Side-chain swaps in a minibinder designed against YtxJ

The target was the bacterial protein YtxJ, a redox-active protein of the bacillithiol system.

Target sequence: MGFLEKLANAFTGVEAPSEEESVWNHVSSEEEIDKILRSSNERKQIVYKHSPSCGVSYFALRNLNDQELLGNPEIDFHLIDVISERAISKSFAERVNVRHESPQIFVLNKGGVIWHDSHNSVTAKNVLSHI

Starting binder sequence: SSDMSDEEMLAFLRENAKTIKSMMEALERNPDLEDNEEYRDLYDELSEDYGSTLDWIEEIERRLAQQ

Computed backbone of the complex, before any changes:
């Protein structure tokens, strides 16, 4: 896929990764937030807030695309679409007591956030240094 | 990735900023904006996206000016 085709796809919807690509579990309910928090007691959970209207989120998603991170079988990966799932995004921020930003990344362990960062700090390198 | 030059990123982000601003302006014209929490939440999210996009545009402009 050429650069211009990739850019056009980003403009026509800065789209979250499809289910086909799909380490990223799309979060659409409060019950899924509960499950993520519970599961963090057994395995680290990564939550990524993505805005399909924002080009910065496209670059963040690209910067997370690293097989050392995404291929790790001991980690679960979750995506919150902050535009289509605004209520879920707001609820997550309240549950973990971290101010909402976008794009934004969280590492969860033992029922809580152990590290978070946003914008251009959303990279696989930074996530890997905190898992 | 290494595929996109700073000039290409800048063009992309400038177009994206225009799109975000257009969506915000459409919400500002909607008479339900003040009374609909979902519309207010969307507007606030787009405002965050807009600010972040403008900040990154400024950073890229700074890089290009130093070449």
């Amino acid at each position: 896929m050429g650069f211009l085709e990739k850019l056009a796809n980003a403009f026509t919807g800065v789209e979250a990764p499809s289910e086909e690509e799909s380490v990223w579990n799309h979060v659409s309910s409060e019950e899924e937030i509960d499950k993520i928090l519970r599961s963090s007691n057994e395995r680290k959970q990564i939550v990524y807030k993505h805005s399909p209207s924002c080009g910065v989120s496209y670059f963040a998603l690209r910067n997370l695309n690293d097989q050392e991170l995404l291929g790790n079988p001991e980690i679960d990966f979750h995506l919150i679409d902050v535009i289509s799932e605004r209520a879920i995004s707001k609820s997550f921020a309240e549950r973990v007591n971290v101010r909402h930003e976008s794009p934004q990344i969280f590492v969860l362990n033992k029922g809580g956030v152990i590290w978070h960062d946003s914008h251009n700090s959303v990279t696989a390198k930074n996530v890997l240094s905190h898992i | 990735s290494s595929d996109m030059s700073d000039e290409e990123m800048l063009a992309f982000l400038r177009e994206n900023a225009k799109t975000i601003k257009s969506m915000m302006e459409a919400l500002e014209r909607n008479p339900d904006l003040e009374d609909n929490e979902e519309y207010r939440d969307l507007y606030d999210e787009l405002s965050e996206d807009y600010g972040s996009t403008l900040d990154w545009i400024e950073e890229i402009e700074r890089r290009l000016a130093q070449q």

Nothing was measured in the laboratory; every structure and outcome was a computed prediction.

Variant 1 made the swaps E38Q, D49Y and S52T in the starting binder, which served as the current lead. Binder D49 had hydrogen-bonded to target S51 and S53 and rested against C54, while E38 grazed target R86 and S52 grazed target V56, S102 and H119. As a result of these swaps, predicted affinity decreased. No reliable bound arrangement emerged, perhaps because tyrosine could not reproduce the aspartate's hydrogen bonds, although no swap was isolated.

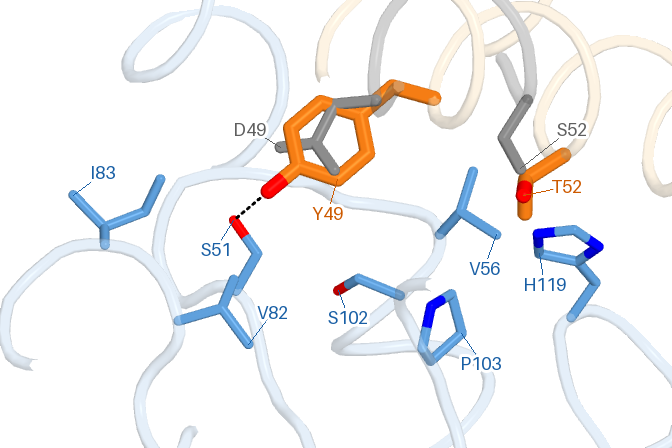
D49Y and S52T near target S51, V56 and H119, with old side chains gray, new ones orange and target residues blue. The close-ups each come from a single predicted structure, whose polar contacts are dashed; only those that persist from model to model count as bonds in the text.

Variant 2 carried E45R, in the binder's second helix. The glutamate had lain against target V82, I83 and H100 and hydrogen-bonded to H100 and S102. Modelled against the target, the variant lost affinity. Its placement was uncertain, but arginine's length and positive charge may have suited this site poorly.

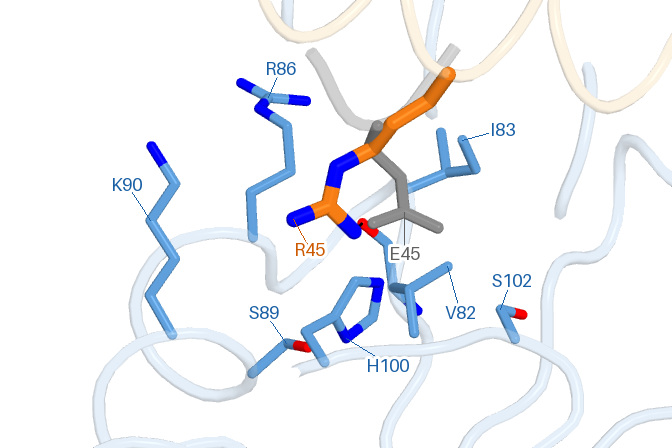
E45R with target V82, I83, R86, H100 and S102.

Variant 3 introduced T53N where the binder's threonine had only brushed target C54 and V56. With this swap, the modelled complex seemed about as tightly bound, and the current lead stood. The asparagine hydrogen-bonded to the backbone of target S53, and the first helix gained contacts with target F11, V14 and Y58. Binder M4, F12 and L13 all left target F59, possibly cancelling those gains.

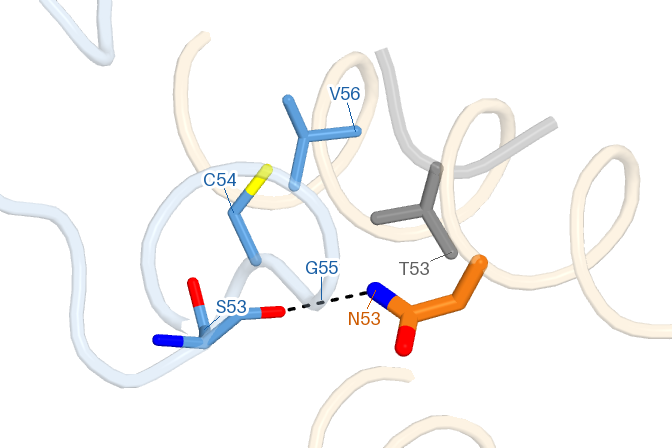
T53N with target S53, C54, G55 and V56.

Variant 4 placed E38W in the second helix, at a glutamate that had scarcely reached target R86. When this swap was made, predicted binding went down. No dependable pose was found, and the old residue's faint contact did not explain the loss.

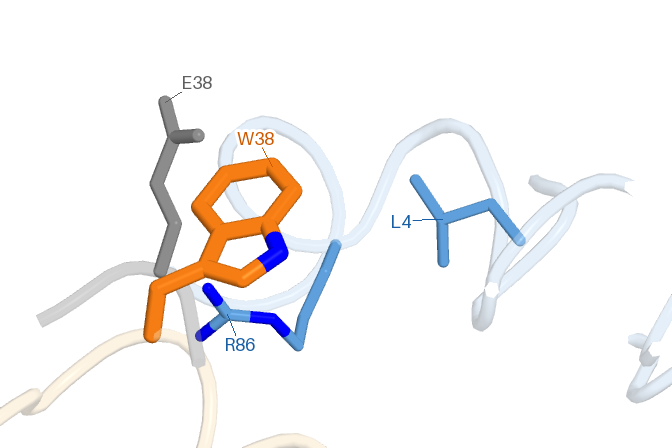
E38W with target L4 and R86.

Variant 5 combined E8M, D49V and S52T. Binder E8 had no stable partner, D49 had bonded to target S51 and S53, and S52 had skimmed target V56, S102 and H119. Owing to these swaps, the modelled complex weakened. The binder could not be placed with confidence. Valine cannot make aspartate's side-chain hydrogen bonds, but S52T was again present and could have contributed.

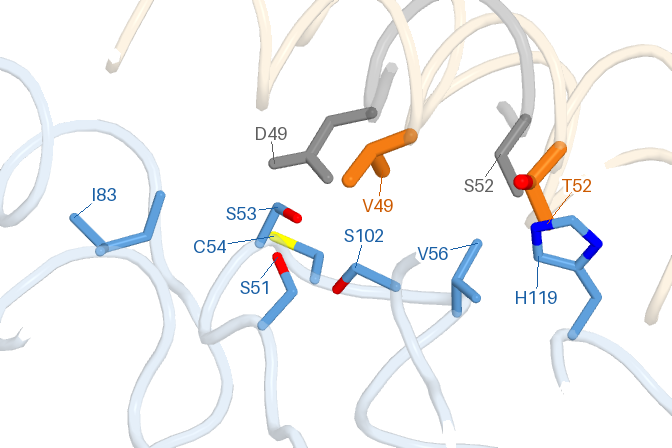
D49V and S52T with target S51, S53, C54 and V56.

Variant 6 comprised L13N, S52V and W56A. Binder L13 had packed against target G55 and F59, W56 had covered target V56 and F59, and S52 had made only glancing contacts. After these swaps, predicted affinity held, and none was adopted. Binder V52 settled against target V56 and H119, whereas N13 and A56 hardly reached the target, so packing gained in one place may have offset packing lost elsewhere.

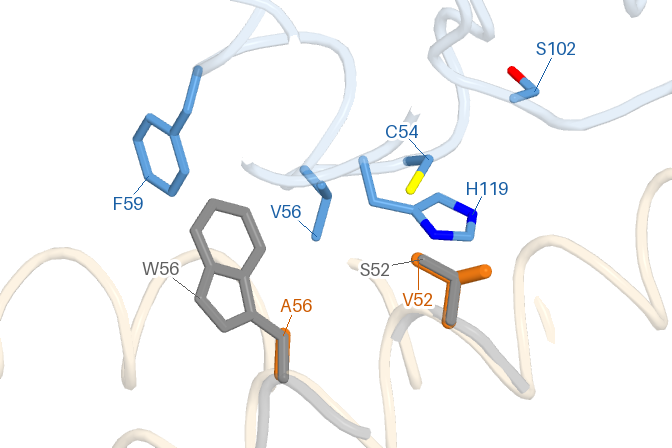
S52V and W56A with target V56, F59 and H119.

Variant 7 contained D3W, E15W and D41E. Of the old binder residues, only D41 had a steady contact, a salt bridge to target K90. The variant showed a computed loss in affinity. Its pose was unresolved; either the longer acid or the two bulky additions could have been responsible.

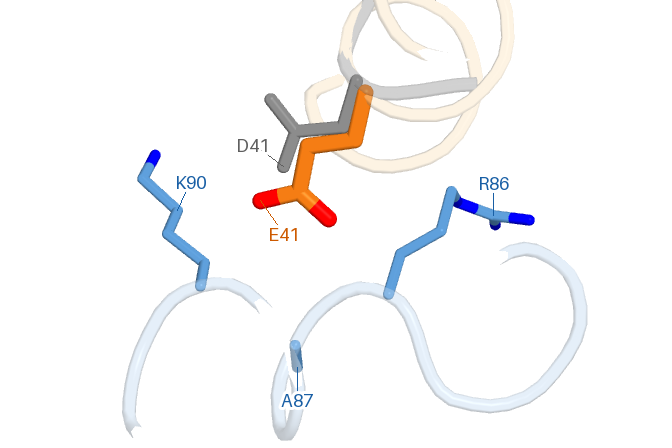
D41E laid onto the earlier design's pose, with target R86, A87 and K90.

Variant 8 brought together N16H, E45W and S52Q. Binder N16 had hydrogen-bonded to the backbone of target S53 and G55, E45 had bonded to target H100 and S102, and S52 had lain near target V56. With these swaps, the predicted complex seemed more loosely bound. No clear pose emerged, possibly because three larger side chains crowded the interface.

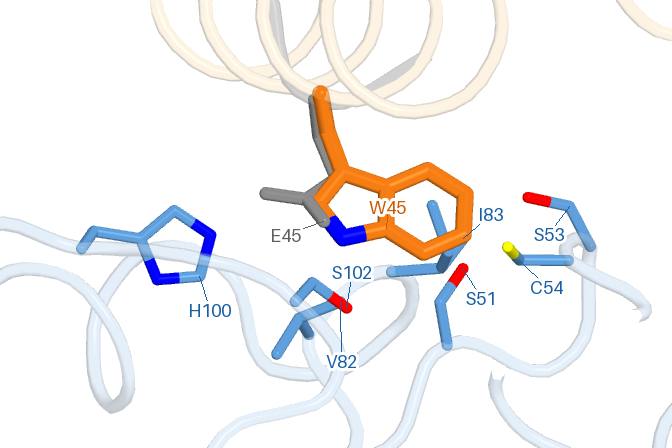
E45W laid onto the earlier design's pose, with target V82, I83, H100 and S102.

Variant 9 applied L42A to a second-helix leucine that had leaned on target I83 and R86. When this swap was made, predicted binding fell. The binder had no reliable placement, suggesting that alanine was too small to supply the leucine's nonpolar packing.

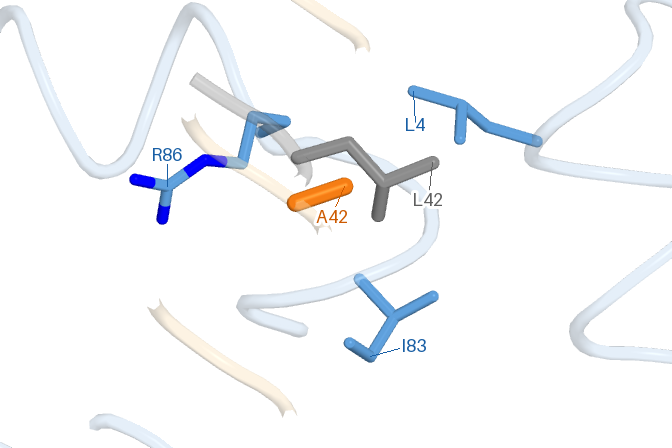
L42A with target L4, I83 and R86.

Variant 10 carried S52V alone. The second-helix serine had only lightly touched target V56, S102 and H119. Owing to this swap, the modelled complex strengthened greatly, and the variant became the current lead. The valine packed against target V56 and H119, probably covering nonpolar surface that the small, polar serine had left open. This apparently outweighed a lost hydrogen bond between binder E48 and target H119.

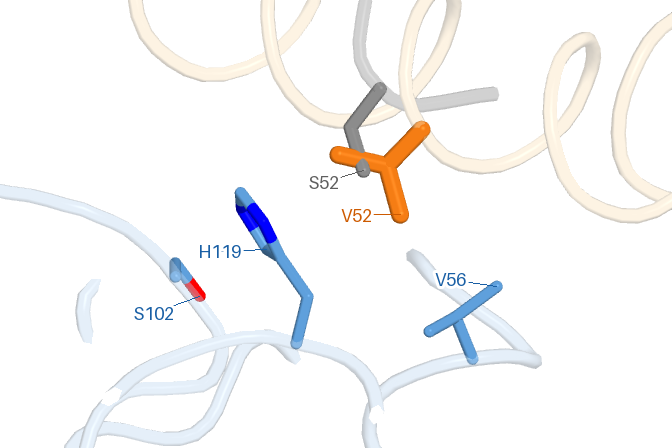
S52V with target V56, S102 and H119.

Variant 11 introduced L13F in the first helix, where leucine had contacted target G55 and F59. Following this swap, predicted affinity held, and the leucine was retained. The ring lay against target G55 and V56, seemingly exchanging one nonpolar contact for a comparable one.

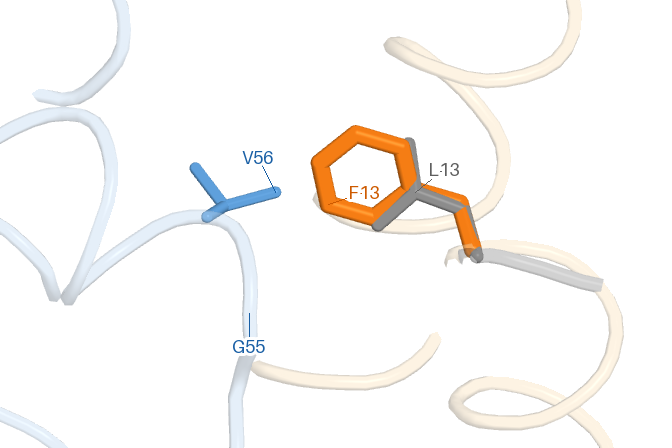
L13F with target G55 and V56, the old binder laid onto the new pose.

Variant 12 combined S2W, L42A and V52Y. Binder S2 had made a backbone hydrogen bond to target R62, L42 had touched target I83 and R86, and V52 had touched target V56 and H119. Modelled against the target, the variant showed a large loss in affinity. No trustworthy pose was obtained. L42A had already been unfavorable alone, and tyrosine may also have overfilled the valine's site.

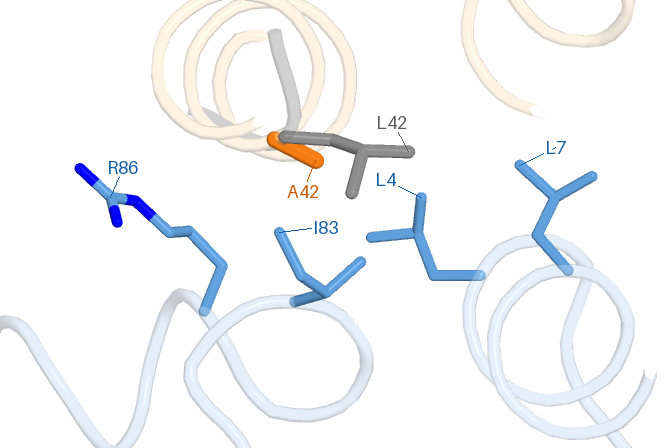
L42A with target L4, L7, I83 and R86.

Variant 13 comprised S1E, F12W and L13V. Binder S1 had no regular partner, while F12 and L13 had both met target G55 and F59, with F12 also reaching target V14. With these swaps, the predicted complex seemed far more loosely bound. Binder W12 kept target G55 and F59, but E1 and V13 made no lasting contact. Valine may have been too short, or the neighboring tryptophan may have held it away.

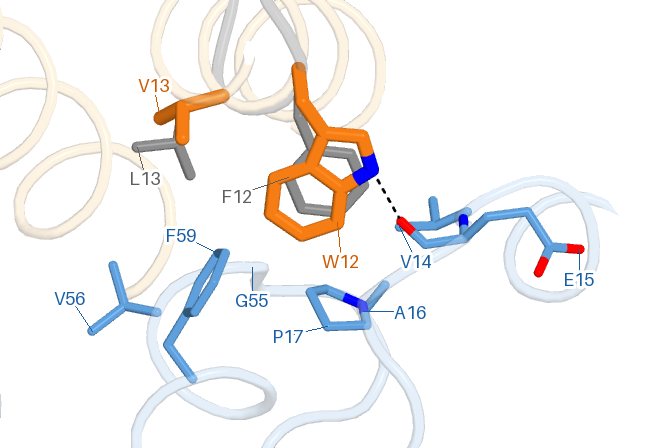
F12W and L13V with target V14, G55, V56 and F59.

Variant 14 contained L27A, E48G and D49V. Binder L27 had touched target F3 and L7, E48 had met target E101 and bonded to the S102 backbone, and D49 had bonded to target S51 and S53. When these swaps were made, predicted binding dropped sharply. The pose was uncertain; lost hydrogen bonds, reduced packing and glycine's tendency to loosen helices were all plausible causes.

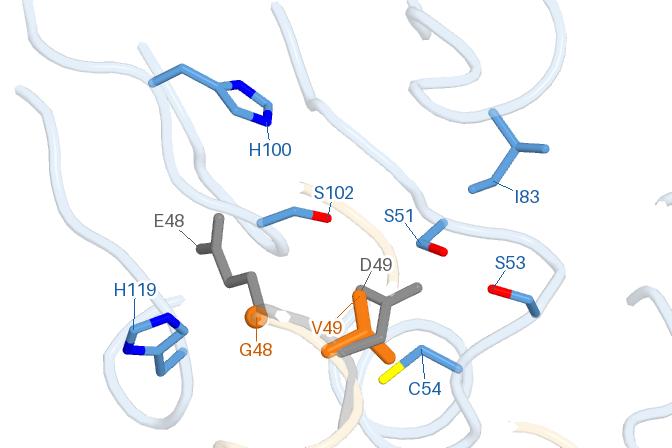
D49V and E48G laid onto the earlier design's pose, with target S51, S53, C54 and S102.

Variant 15 carried M4V, L13F and L27I. Binder M4 had rested on target F59, L13 on target G55 and F59, and L27 on target F3 and L7. Owing to these swaps, the modelled complex weakened. Binder V4 only grazed target F59 and R62, I27 shifted to target L4, and F13 added target V56. Since L13F alone had been neutral, the other swaps or their combination with it were likelier causes.

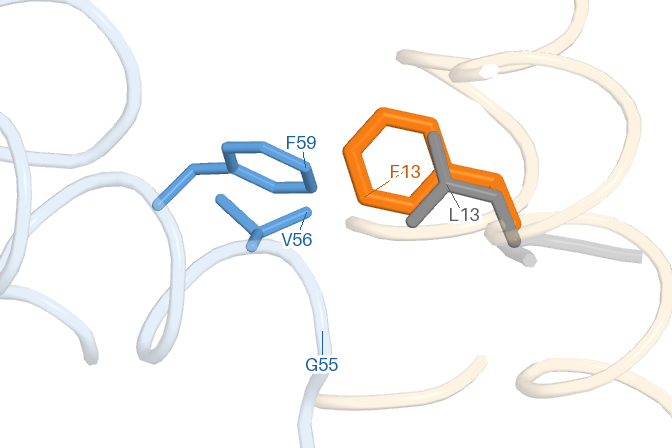
L13F with target G55, V56 and F59.

Variant 16 introduced M9D, F12M and Y39V. Binder M9 had contacted target F59, F12 had contacted target V14, G55 and F59, and Y39 had contacted target F3 and L4. After these swaps, predicted affinity was about unchanged, and the current lead stood. Binder D9 kept target F59 and formed a salt bridge with R62. This may have compensated for M12 missing target V14 and for V39 losing steady contact altogether.

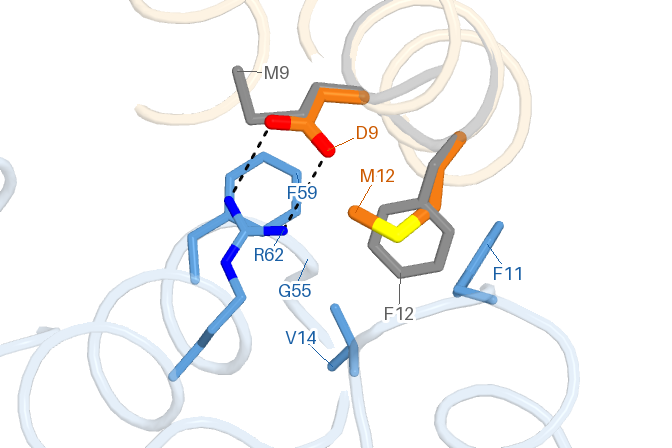
F12M and M9D with target V14, G55, F59 and R62, the old binder laid onto the new pose.

Variant 17 combined M4F, E45Q and W56S. Binder M4, in the opening loop, had touched target F59; E45 had met target V82, I83 and H100; and W56 had covered target V56, F59 and N120. The variant showed a computed gain in affinity and became the current lead. Binder F4 lay against target F59 and R62, while S56 only brushed target V56. Binder Q45 packed against target V82 and I83 and hydrogen-bonded to R86 and H100. The ring's wider reach or the amide's added bond may have helped, but neither was isolated.

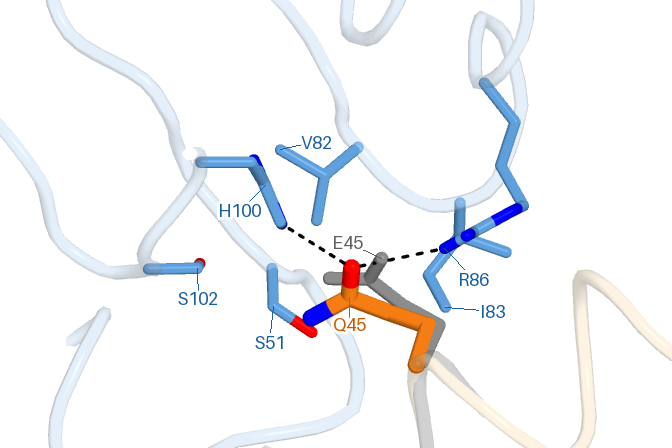
E45Q with target V82, I83, R86 and H100, the old binder laid onto the new pose.

Variant 18 made the swap Q45F, replacing the amide that had bonded to target R86 and H100. With this swap, the predicted complex seemed less tightly bound. The ring touched target V82, R86, S89, K90 and H100, but its broader packing apparently could not replace the hydrogen bonds, including one lost between binder E48 and target H100.

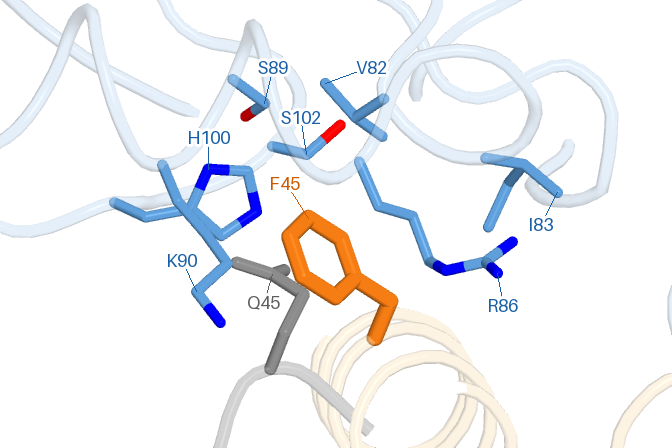
Q45F with target V82, R86, S89, K90 and H100.

Variant 19 placed F12V, T19V and M23R in the first helix. Binder F12 had rested against target F11 and F59, while T19 and M23 had no consistent partners. When these swaps were made, predicted binding went up, and the variant became the current lead. Binder V12 packed against target L7 and F59, R23 grazed target S53, and V19 remained unengaged. Binder D3 also gained a salt bridge to target R62, perhaps through a small repositioning, though no single swap could be credited.

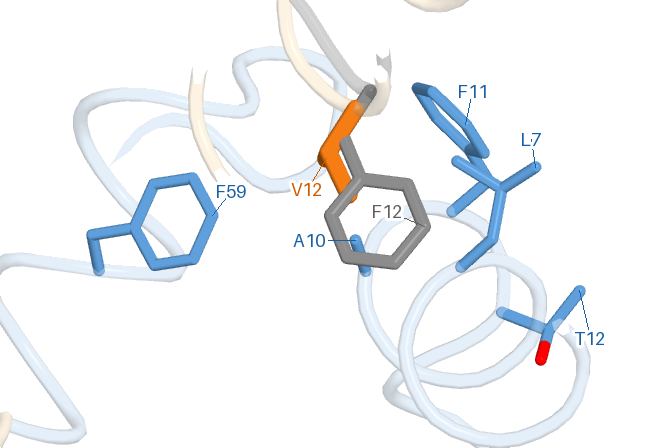
F12V with target L7, F11 and F59.

The best design overall was variant 19, which carried M4F, F12V, T19V, M23R, E45Q, S52V and W56S and was predicted to bind far better than the starting binder.

Final binder sequence: SSDFSDEEMLAVLRENAKVIKSRMEALERNPDLEDNEEYRDLYDQLSEDYGVTLDSIEEIERRLAQQ

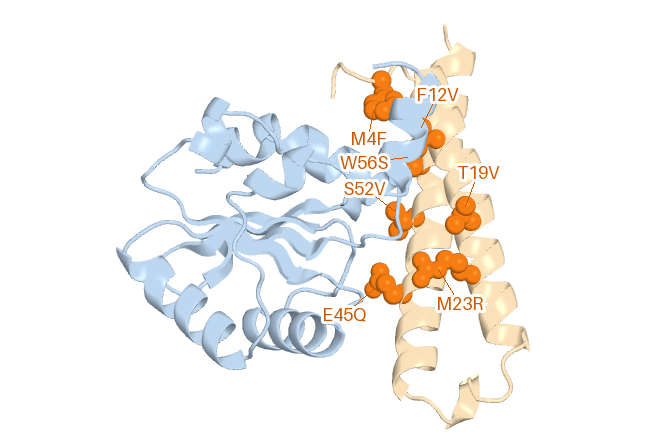
The final complex, with the target pale blue, the binder pale orange and side chains that differ from the start as orange spheres.

Taken together, the predictions most clearly favored a compact nonpolar side chain, valine, at binder position 52, against target V56 and H119. Along the same helix they favored leucine at 42 against target I83, and glutamine or glutamate at 45 to combine packing on target V82 and I83 with hydrogen bonding. The favored design also kept three binder acids: D41 paired with target K90, E48 bonded to target H100 and S102, and D49 bonded to target S51 and S53. Every variant that changed these fared worse, although always alongside other swaps.

Around target F59, the predictions favored nonpolar cover from binder F4, M9, V12 and L13, flanked by N16 bonding to the target backbone and D3 pairing with target R62. Large rings at binder positions 12 and 56 were dispensable in the combinations tried, and aspartate at 9 and phenylalanine at 13 could be tolerated. Single swaps argued against arginine or phenylalanine at 45, alanine at 42 and tryptophan at 38, while combined swaps argued more tentatively against valine at 4 or 13 and large side chains at 52.